# Substitutions at a Nanobody Interface with a DUF971 Domain-Containing Protein

The target is a DUF971 domain-containing protein from Gammaproteobacteria.

Target sequence: MAANGASIHISSHTGNESVITAAELREAAMDAGSKRERIDKGFIEVSENIRITEINRVGSTGVNIHFSDGHRRAIYPYAYLSNLASLSDK

Starting nanobody, numbered sequentially along the chain: QVQLQESGGGLVQAGGSLRLSCAASGTTVSGALAGWYRQAPGKEREFVATISRLGITNYADSVKGRFTISRDNAKNTVYLQMNSLKPEDTAVYYCAVASRSYNRLDYWGQGTQVTVSS

Folding the sequences together gives this model.
Amino acid sequence: MAANGASIHISSHTGNESVITAAELREAAMDAGSKRERIDKGFIEVSENIRITEINRVGSTGVNIHFSDGHRRAIYPYAYLSNLASLSDK
Amino acid sequence: QVQLQESGGGLVQAGGSLRLSCAASGTTVSGALAGWYRQAPGKEREFVATISRLGITNYADSVKGRFTISRDNAKNTVYLQMNSLKPEDTAVYYCAVASRSYNRLDYWGQGTQVTVSS
């Protein structure tokens, strides 16, 4: 998994590479605050040119991702990232 | 120039079904946040259903289990299937699509009237 602030690149077991943008990751966040915003508004408002500012390992199963809008609580299991990658595959 | 054209509204008896369509031109609905919102007379516009850039759906509690949002990327169209309609679903329904630069619902249709009679 590699990141350049605008996106992450995910390699599959077969060597295929997928790209998930920072905006897509922010929109898909599963933390309590993000879930609440989605319930209230039907979507998560994402800043123009949002970027990834940190990626931190969480145990052996996922990562925490921080964003340039100050959101820092999002946690993404690797299985969830694989799902998102398959949806964004173009 | 972006245009969103809603269709499929009308008069229906309670318990009936309608399918709303939102045909987009000047933007693509593929990879864009899209949604349906409604406004009844004298009330504020309220969230009904959205579909995220990646195809993840969200619904207002009042419509869960009855309404289904979907997207046909080949036809550049967003749908709202409305089942088990109730008089309180009566409203003008608006389609909205975000610009691809950020998740903000910048583009809105003119609205289509849905009237559910008892």
């Amino acid at each position: 998994m590699a990141a350049n602030g605008a996106s992450i690149h995910i390699s599959s077991h077969t060597g295929n590479e997928s790209v998930i943008t920072a905006a897509e990751l922010r929109e898909a966040a599963m933390d309590a605050g993000s879930k609440r915003e989605r319930i209230d508004k039907g979507f998560i408002e994402v800043s123009e040119n949002i970027r990834i500012t940190e990626i931190n390992r969480v145990g052996s199963t996922g990562v925490n991702i921080h964003f340039s809008d100050g959101h820092r609580r999002a946690i993404y299991p690797y299985a969830y990232l694989s799902n998102l990658a398959s949806l964004s595959d173009k | 120039q972006v245009q969103l054209q809603e269709s499929g509204g009308g008069l229906v008896q309670a318990g009936g079904s309608l399918r709303l369509s939102c045909a987009a031109s000047g933007t693509t609905v593929s990879g864009a946040l899209a949604g349906w919102y409604r406004q009844a007379p004298g009330k504020e516009r309220e969230f009904v259903a959205t579909i995220s850039r990646l195809g993840i759906t969200n619904y207002a509690d009042s419509v869960k289990g009855r309404f289904t949002i979907s997207r046909d990327n080949a036809k550049n169209t967003v749908y709202l299937q409305m089942n088990s309609l109730k008089p309180e679903d009566t409203a003008v329904y608006y389609c909205a699509v975000a610009s691809r630069s950020y998740n903000r619902l910048d583009y809105w249709g003119q609205g289509t009237q849905v009237t559910v009679s008892s």

Every structure and every statement about binding below comes from computation, not from measurement.

## CDR2 beside Glu27 and Gly42

The first mutant carries two CDR2 substitutions, Ser52 to His and Arg53 to Tyr. Per the model, binding moves downward relative to the running best, which here is the starting nanobody. In that design, Ser52 and Arg53 both pack against target Glu27. With His52 and Tyr53, the model no longer settles on a reliable placement, so no new contacts can be read. One plausible factor is the loss of the positive charge of Arg53 beside the acidic Glu27, though the two substitutions are not separated. The starting nanobody remains the running best.

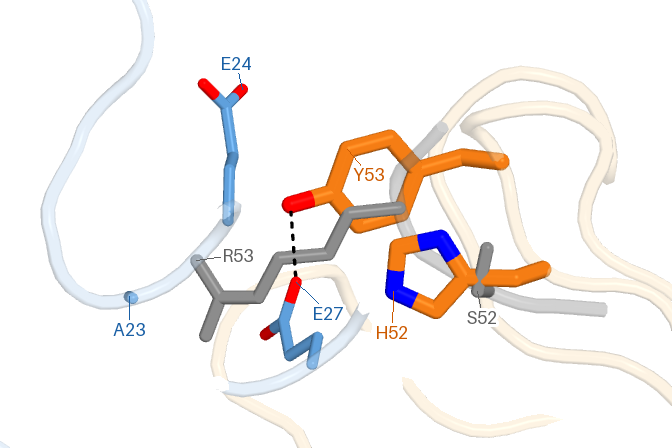
Close-up of Arg53 to Tyr and Ser52 to His near target Ala23, Glu24 and Glu27, with old side chains in gray, new ones in orange and the target in blue. The close-ups each come from a single predicted structure, whose polar contacts are dashed; the description keeps to bonds found in a majority of the models.

The next mutant combines Thr50 to Tyr in CDR2 with Arg100 to Glu in CDR3. The pair is predicted to be unfavorable for binding. Thr50 uses its side chain to hydrogen-bond to the backbone of target Gly42 and also packs there, while Arg100 has no steady contact with the target. The mutant gives no dependable pose. Tyr is much larger than Thr, which may not suit this close contact with Gly42, but the charge reversal at position 100 could also contribute. The running best is unchanged.

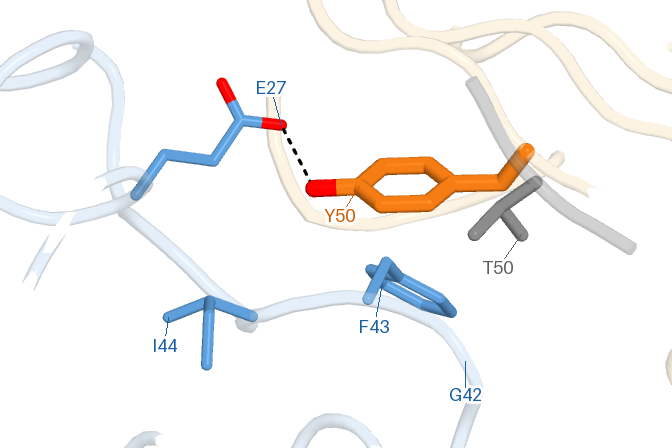
Close-up of Thr50 to Tyr near target Glu27, Gly42, Phe43 and Ile44.

## The three CDRs around Phe43

This mutant has one substitution in CDR1, Leu33 to Tyr, and two in CDR3, Tyr102 to Phe and Leu105 to Ile. It is modelled as binding less strongly than the running best. Leu33 and Leu105 both pack on target Phe43, and Tyr102 lightly touches Val46, Ser47 and Glu48. None of the replacements can be assigned a trustworthy contact. Both nonpolar partners of Phe43 change shape at once, which may disturb the packing, but the result cannot be pinned on any one position. The starting nanobody is kept.

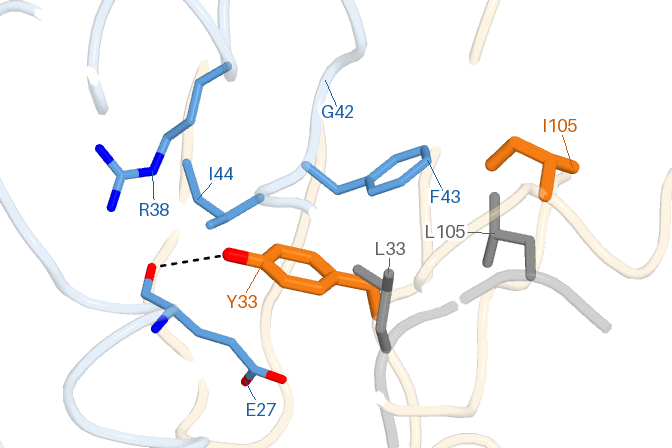
Close-up of Leu33 to Tyr and Leu105 to Ile near target Glu27, Arg38, Gly42, Phe43 and Ile44.

The next mutant carries Ala32 to Ser in CDR1, Thr57 to Leu in CDR2 and Asp106 to Ser in CDR3. Per the model, binding moves neither up nor down relative to the running best. None of the three original residues holds a steady contact with the target, and neither do their replacements. The unchanged prediction fits positions that sit away from the interface. The substitutions are not carried forward.

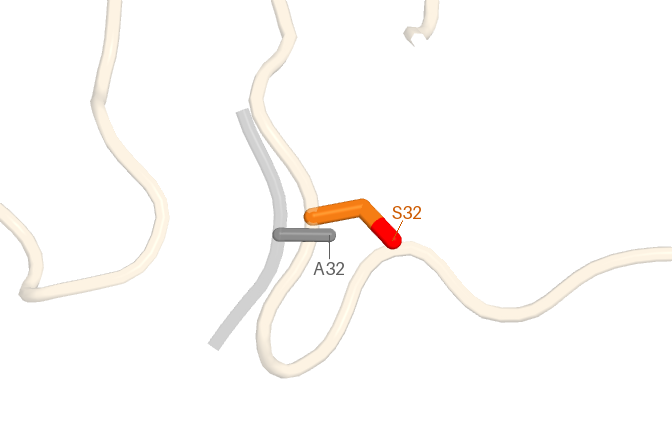
Close-up of Ala32 to Ser, with no target residue close enough to be drawn.

In this mutant, Arg53 to Met and Leu54 to Gln alter CDR2, and Asn103 to Leu alters CDR3. The combination is predicted to be unfavorable for binding. Arg53 packs on target Glu27, and Leu54 packs on Glu24, Leu84, Leu87 and Ser88. Asn103 hydrogen-bonds through its side chain to Glu27 and to the backbone of Ile44, and packs on Glu45 and Val46. The mutant has no reliable pose. A Leu side chain cannot replace the hydrogen bonds of Asn103, which is one likely cost among three that are not separated. The running best stays as it was.

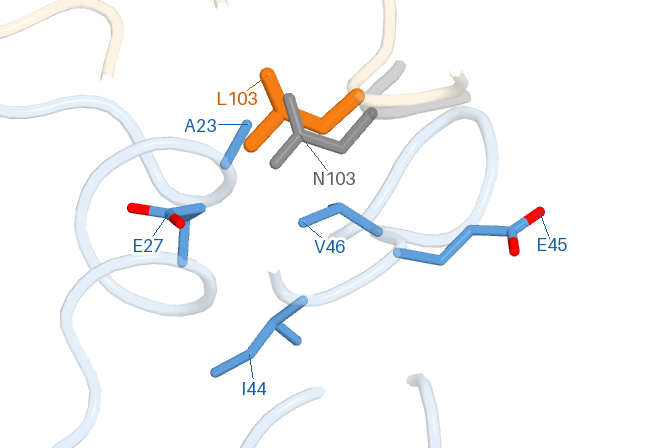
Close-up of Asn103 to Leu near target Ala23, Glu27, Ile44, Glu45 and Val46.

The next mutant joins Leu33 to Asp in CDR1, Ser52 to Tyr in CDR2 and Leu105 to Glu in CDR3. It is modelled as binding less strongly than the running best. Leu33 and Leu105 are the two residues packed on target Phe43, and Ser52 lies against Glu27. No contact of the new side chains can be placed with confidence. Putting two negative charges where nonpolar side chains meet an aromatic ring probably disfavors the contact, although Tyr52 may add to the loss. The starting nanobody still leads.

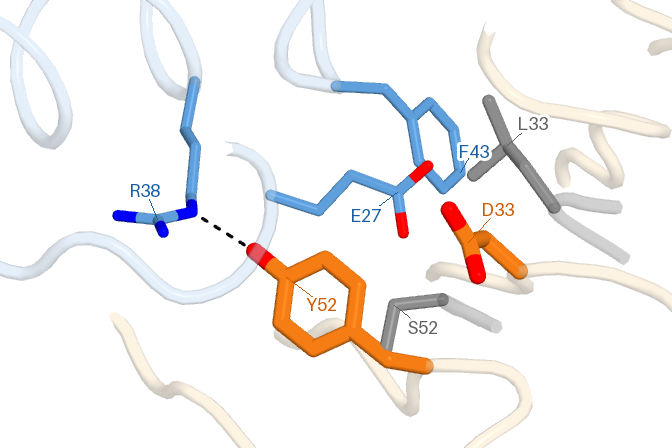
Close-up of Ser52 to Tyr and Leu33 to Asp near target Glu27, Arg38 and Phe43.

## CDR2 on the target's helices, and CDR3 beside it

Two CDR2 substitutions, Thr50 to Leu and Leu54 to Ile, make up this mutant. Per the model, binding moves downward relative to the running best. Thr50 hydrogen-bonds to the backbone of target Gly42, and Leu54 packs among Glu24, Leu84, Leu87 and Ser88. The mutant yields no settled placement. Leu50 has no polar group with which to keep the hydrogen bond, which may matter more than the modest change from Leu to Ile, but the pair leaves this open. The running best does not change.

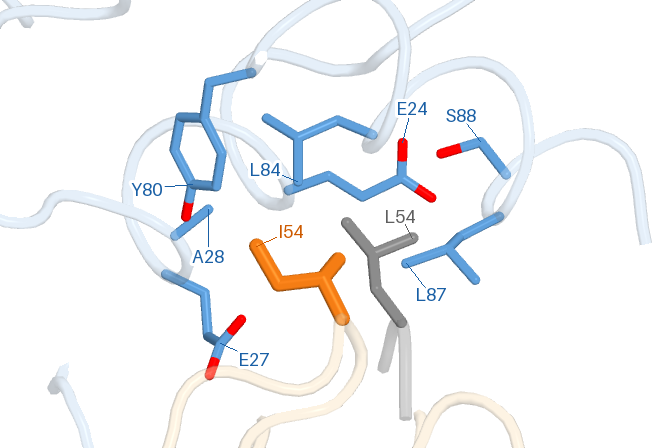
Close-up of Leu54 to Ile near target Glu24, Glu27, Ala28, Tyr80, Leu84, Leu87 and Ser88.

The next mutant pairs Ser52 to Met in CDR2 with Ser101 to Arg in CDR3. The pair is predicted to be favorable for binding. Met52 packs on target Glu27 as Ser52 does, and Arg101, like Ser101, makes only a slight contact with Glu48. Asn103 loses its packing on Glu45. The listed contacts therefore do not explain the gain. The positive charge of Arg101 near Glu48 may help, but neither substitution can be credited alone. Both are carried forward in the new running best.

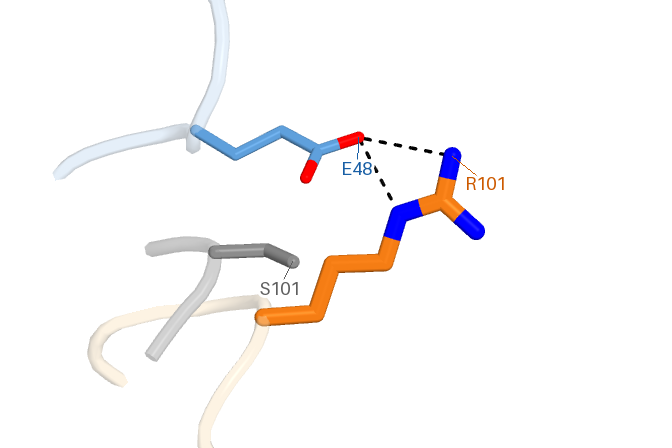
Close-up of Ser101 to Arg near target Glu48.

This mutant changes Met52 to Tyr in CDR2 and Asn103 to Arg in CDR3. It is modelled as binding far less strongly than the running best. Met52 packs on target Glu27. Asn103 hydrogen-bonds to Glu27 and to the backbone of Ile44, pairs backbone to backbone with Val46, and packs on Val46. With Tyr52 and Arg103, no pose is dependable. Arg is longer than Asn and may not fit the same close set of contacts, though Tyr52 could be equally responsible. The running best keeps Met52 and Asn103.

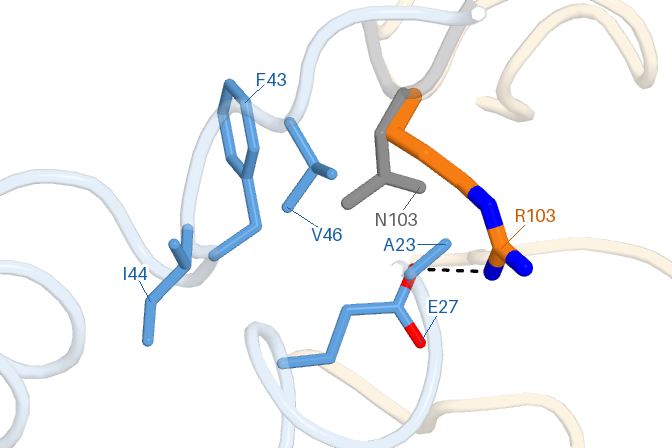
Close-up of Asn103 to Arg near target Ala23, Glu27, Phe43, Ile44 and Val46.

## Positions 52, 56 and 102

The next mutant combines Ala32 to Ile in CDR1, Ile56 to Leu in CDR2 and Tyr102 to Asp in CDR3. Per the model, binding moves sharply upward relative to the running best. Residue 32 has no steady target contact before or after. Ile56 packs on target Leu87, whereas Leu56 reaches both Leu84 and Leu87. Tyr102 packs on Ser47, whereas Asp102 forms a backbone-to-backbone hydrogen bond with Val46. Arg53 also gains packing on Glu24. The wider nonpolar contact of Leu56 is a reasonable contributor, but the three substitutions share the credit. All three join the running best.

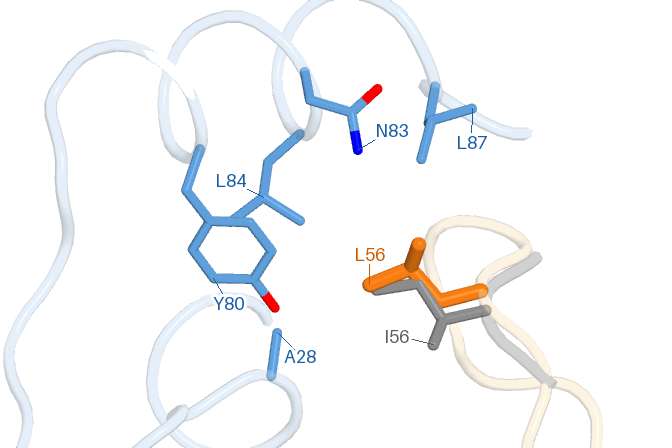
Close-up of Ile56 to Leu near target Ala28, Tyr80, Asn83, Leu84 and Leu87.

In this mutant, Leu56 becomes Gly in CDR2 and Asp102 returns to Tyr in CDR3. The pair is predicted to be strongly unfavorable for binding. Gly56 has no steady contact, so the packing on target Leu84 and Leu87 disappears. Tyr102 packs on Ser47 and Glu48 but gives up the backbone hydrogen bond with Val46. Packing of Met52 on Ala28 and of Arg53 on Glu24 is lost too. Gly has no side chain to cover the leucines, a likely part of the cost, though not separable from position 102. Leu56 and Asp102 stay.

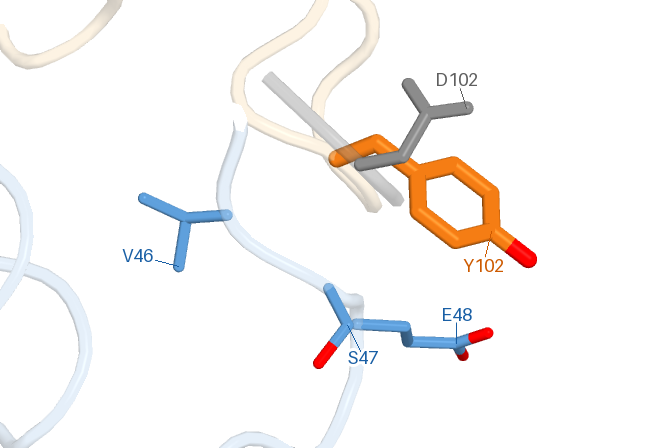
Close-up of Asp102 to Tyr near target Val46, Ser47 and Glu48.

Here Met52 to Ser and Leu56 to Phe are combined, both in CDR2. The mutant is modelled as binding far less strongly than the running best. Met52 packs on target Glu27 and Ala28, and Leu56 on Leu84 and Leu87. The model finds no reliable arrangement for the replacements. Phe is nonpolar but bulkier than Leu and may crowd this site, while Ser52 offers much less nonpolar surface; the two effects are not separated. The running best is retained.

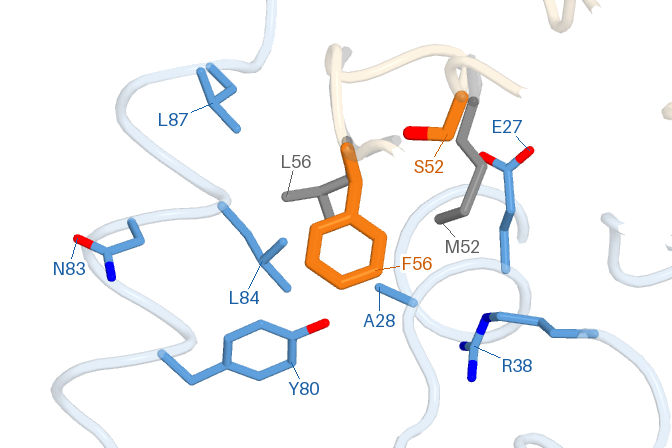
Close-up of Leu56 to Phe and Met52 to Ser near target Glu27, Ala28, Arg38, Tyr80, Asn83, Leu84 and Leu87.

The next mutant carries Val29 to Ile in CDR1 with Met52 to Ser and Thr57 to Pro in CDR2. Per the model, binding moves downward relative to the running best. Positions 29 and 57 have no steady contact with the target in either version. Ser52 still packs on target Glu27 but no longer on Ala28. The shorter, more polar side chain may explain some of the loss, although the other two substitutions cannot be excluded. None of the three is kept.

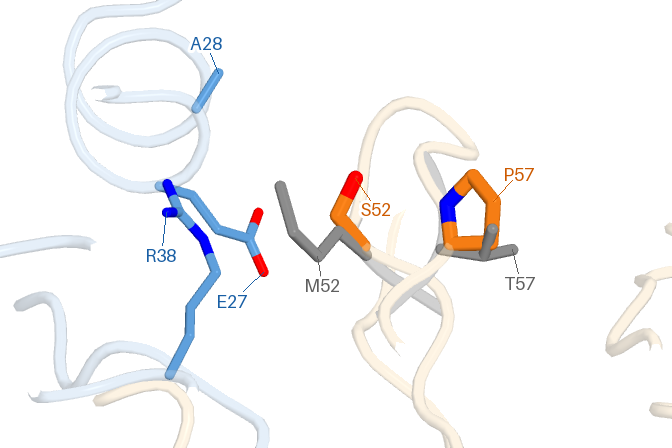
Close-up of Met52 to Ser and Thr57 to Pro near target Glu27, Ala28 and Arg38.

## CDR3 along Glu45 to Glu48, and the neighboring CDR2

This mutant has a single CDR3 substitution, Arg100 to Leu. It is predicted to be strongly unfavorable for binding. Arg100 only grazes target Glu48, and Leu100 has no steady contact. Arg101 gains a salt bridge with Glu48 but loses its backbone-to-backbone hydrogen bond there. Asn58 gains a hydrogen bond to the backbone of Gly42, while Met52 loses Ala28 and Leu56 loses Leu84. Removing a positive charge near Glu48 may contribute, yet such a slight contact does not fully account for so large a drop. Arg100 stays in the running best.

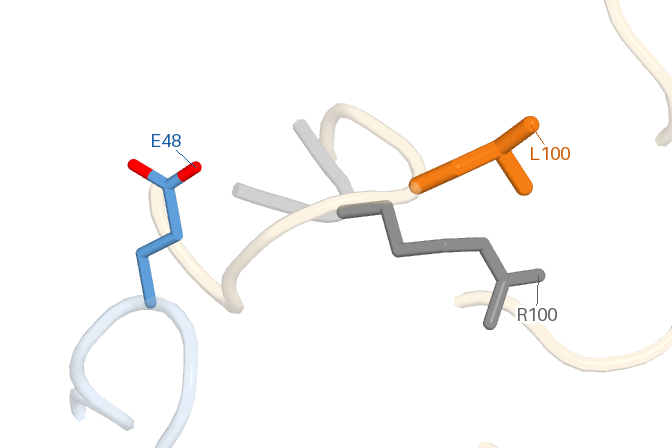
Close-up of Arg100 to Leu near target Glu48.

The next mutant changes only Asp102 to Gly, also in CDR3. It is modelled as binding far less strongly than the running best. Asp102 hydrogen-bonds backbone to backbone with target Val46, while Gly102 makes only light contact with Val46 and Glu48. Arg101 loses its backbone hydrogen bond with Glu48, and Asn58 its packing on Arg38. Gly is more flexible than Asp, so the loop may hold its backbone contacts less well. Asp102 is retained.

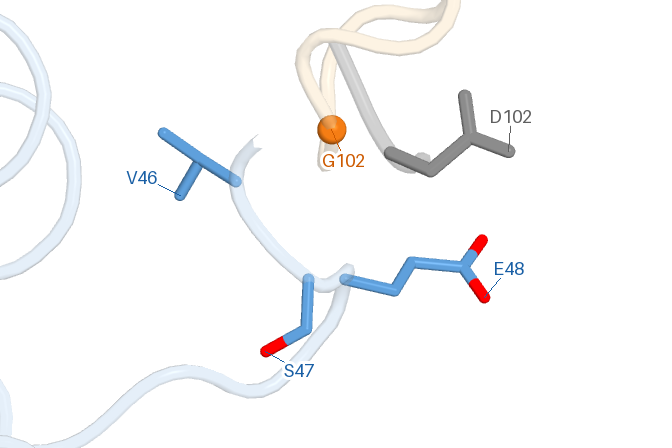
Close-up of Asp102 to Gly near target Val46, Ser47 and Glu48.

Met52 to Ser in CDR2 is now made alone. Per the model, binding moves sharply downward relative to the running best. Ser52 keeps its packing on target Glu27 but loses Ala28, and Arg53 no longer packs on Glu24. Leu56 gains packing on Ala28, and Asn58 gains a hydrogen bond to the backbone of Arg38, without offsetting the loss. The likely reason is that Ser lacks the nonpolar reach of Met. This mutant isolates the value of Met52, which stays.

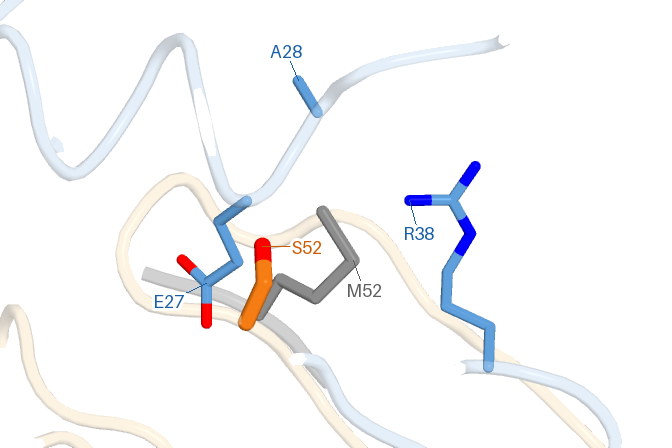
Close-up of Met52 to Ser near target Glu27, Ala28 and Arg38.

A single CDR3 substitution, Asn103 to Thr, defines the next mutant. It is predicted to be strongly unfavorable for binding. Asn103 hydrogen-bonds to target Glu27 and to the backbone of Ile44, and packs on Glu45 and Val46. Thr103 hydrogen-bonds to the backbones of Ile44 and Val46 but not to Glu27. Arg53 gains a salt bridge with Glu27 as its own backbone hydrogen bond there is lost, and Asn58 gains a hydrogen bond to the backbone of Gly42. Met52 loses Ala28, and Asp102 loses its hydrogen bond with Val46. The shorter Thr probably cannot serve Glu27 and the loop together. Asn103 is kept.

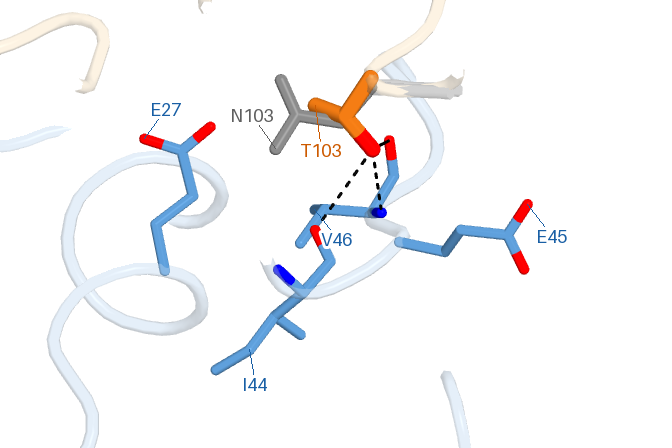
Close-up of Asn103 to Thr near target Glu27, Ile44, Glu45 and Val46.

This mutant combines Gly55 to Arg in CDR2 with Asn103 to Phe and Arg104 to His in CDR3. It is modelled as binding far less strongly than the running best. Gly55 has no steady contact, whereas Arg55 forms a salt bridge with target Asp89 and a hydrogen bond to the backbone of Leu87. Phe103 packs on Ala23, Val46, Ser47 and Glu48 but lacks the hydrogen bonds of Asn103. His104 packs on Glu45, as Arg104 does, and adds a hydrogen bond. Met52 trades Ala28 for Arg38, Leu56 gains Ala28, and Asp102 loses its bond with Val46. Losing the polar contacts of Asn103 may outweigh the gains, but the substitutions are not separated. The running best is unchanged.

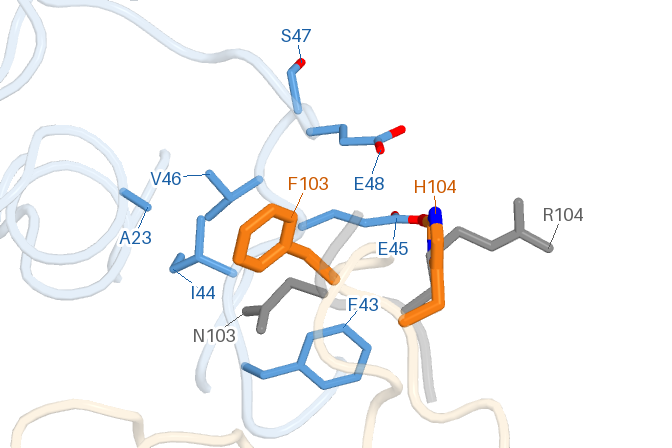
Close-up of Asn103 to Phe and Arg104 to His near target Ala23, Phe43, Ile44, Glu45, Val46, Ser47 and Glu48.

The next mutant makes Thr57 to Pro in CDR2 on its own. Per the model, binding moves upward relative to the running best. Neither Thr57 nor Pro57 has a steady target contact, and Leu56 even loses its packing on target Leu84. The contacts do not explain the gain; Pro may stiffen the loop, which is only an inference. Pro57 is carried forward.

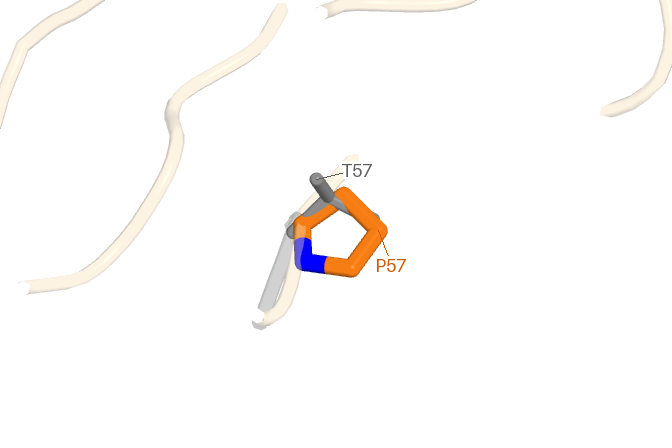
Close-up of Thr57 to Pro, with no target residue close enough to be drawn.

## The overall best

The Thr57 to Pro mutant is the overall best, and is predicted to bind far more strongly than the starting nanobody. It carries Ile32, Met52, Leu56, Pro57, Arg101 and Asp102.

Final sequence: QVQLQESGGGLVQAGGSLRLSCAASGTTVSGILAGWYRQAPGKEREFVATIMRLGLPNYADSVKGRFTISRDNAKNTVYLQMNSLKPEDTAVYYCAVASRRDNRLDYWGQGTQVTVSS

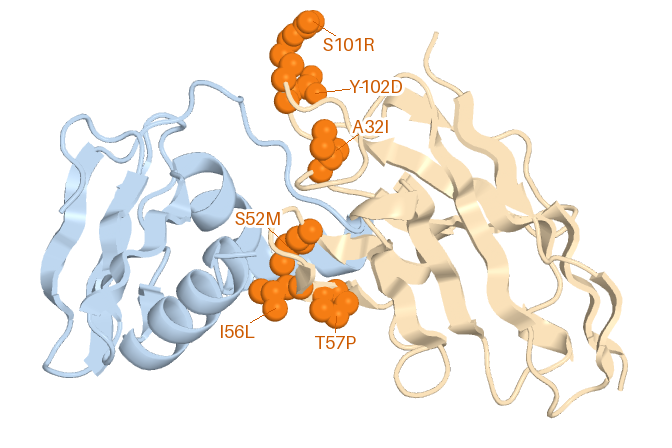
The whole final complex, with the target in pale blue, the binder in pale orange and the side chains that differ from the start as orange spheres.

## What this target wants from a binder

The predictions favor nonpolar side chains where the target is nonpolar. Leu33 and Leu105 pack on target Phe43, and Leu54 and Leu56 lie on the helix carrying Leu87. Polar, charged, bulkier or missing side chains at these positions all appear in weaker mutants, though always alongside other substitutions. At position 52, Met is favored: Ser alone costs much, and His and Tyr do poorly in combinations.

Polar contacts matter just as much. Asn103 links target Glu27 to the Ile44 backbone, and even Thr, tested alone, is far worse. Thr50 suits Gly42 as a small side chain that can hydrogen-bond, whereas Tyr and Leu appear only in weaker pairs. The acidic residues Glu24, Glu27, Glu45 and Glu48 make Arg a sensible choice at positions 53, 100, 101 and 104, with the clearest support at 100, where Leu alone is strongly unfavorable.

Loop shape seems to count as well. Asp102 is favored over Gly in a direct comparison, and Pro57 helps without touching the target. The predictions advise against trading the Asn103 contacts for new ones elsewhere, against negative charge facing Phe43, and against judging a substitution by its number of contacts alone.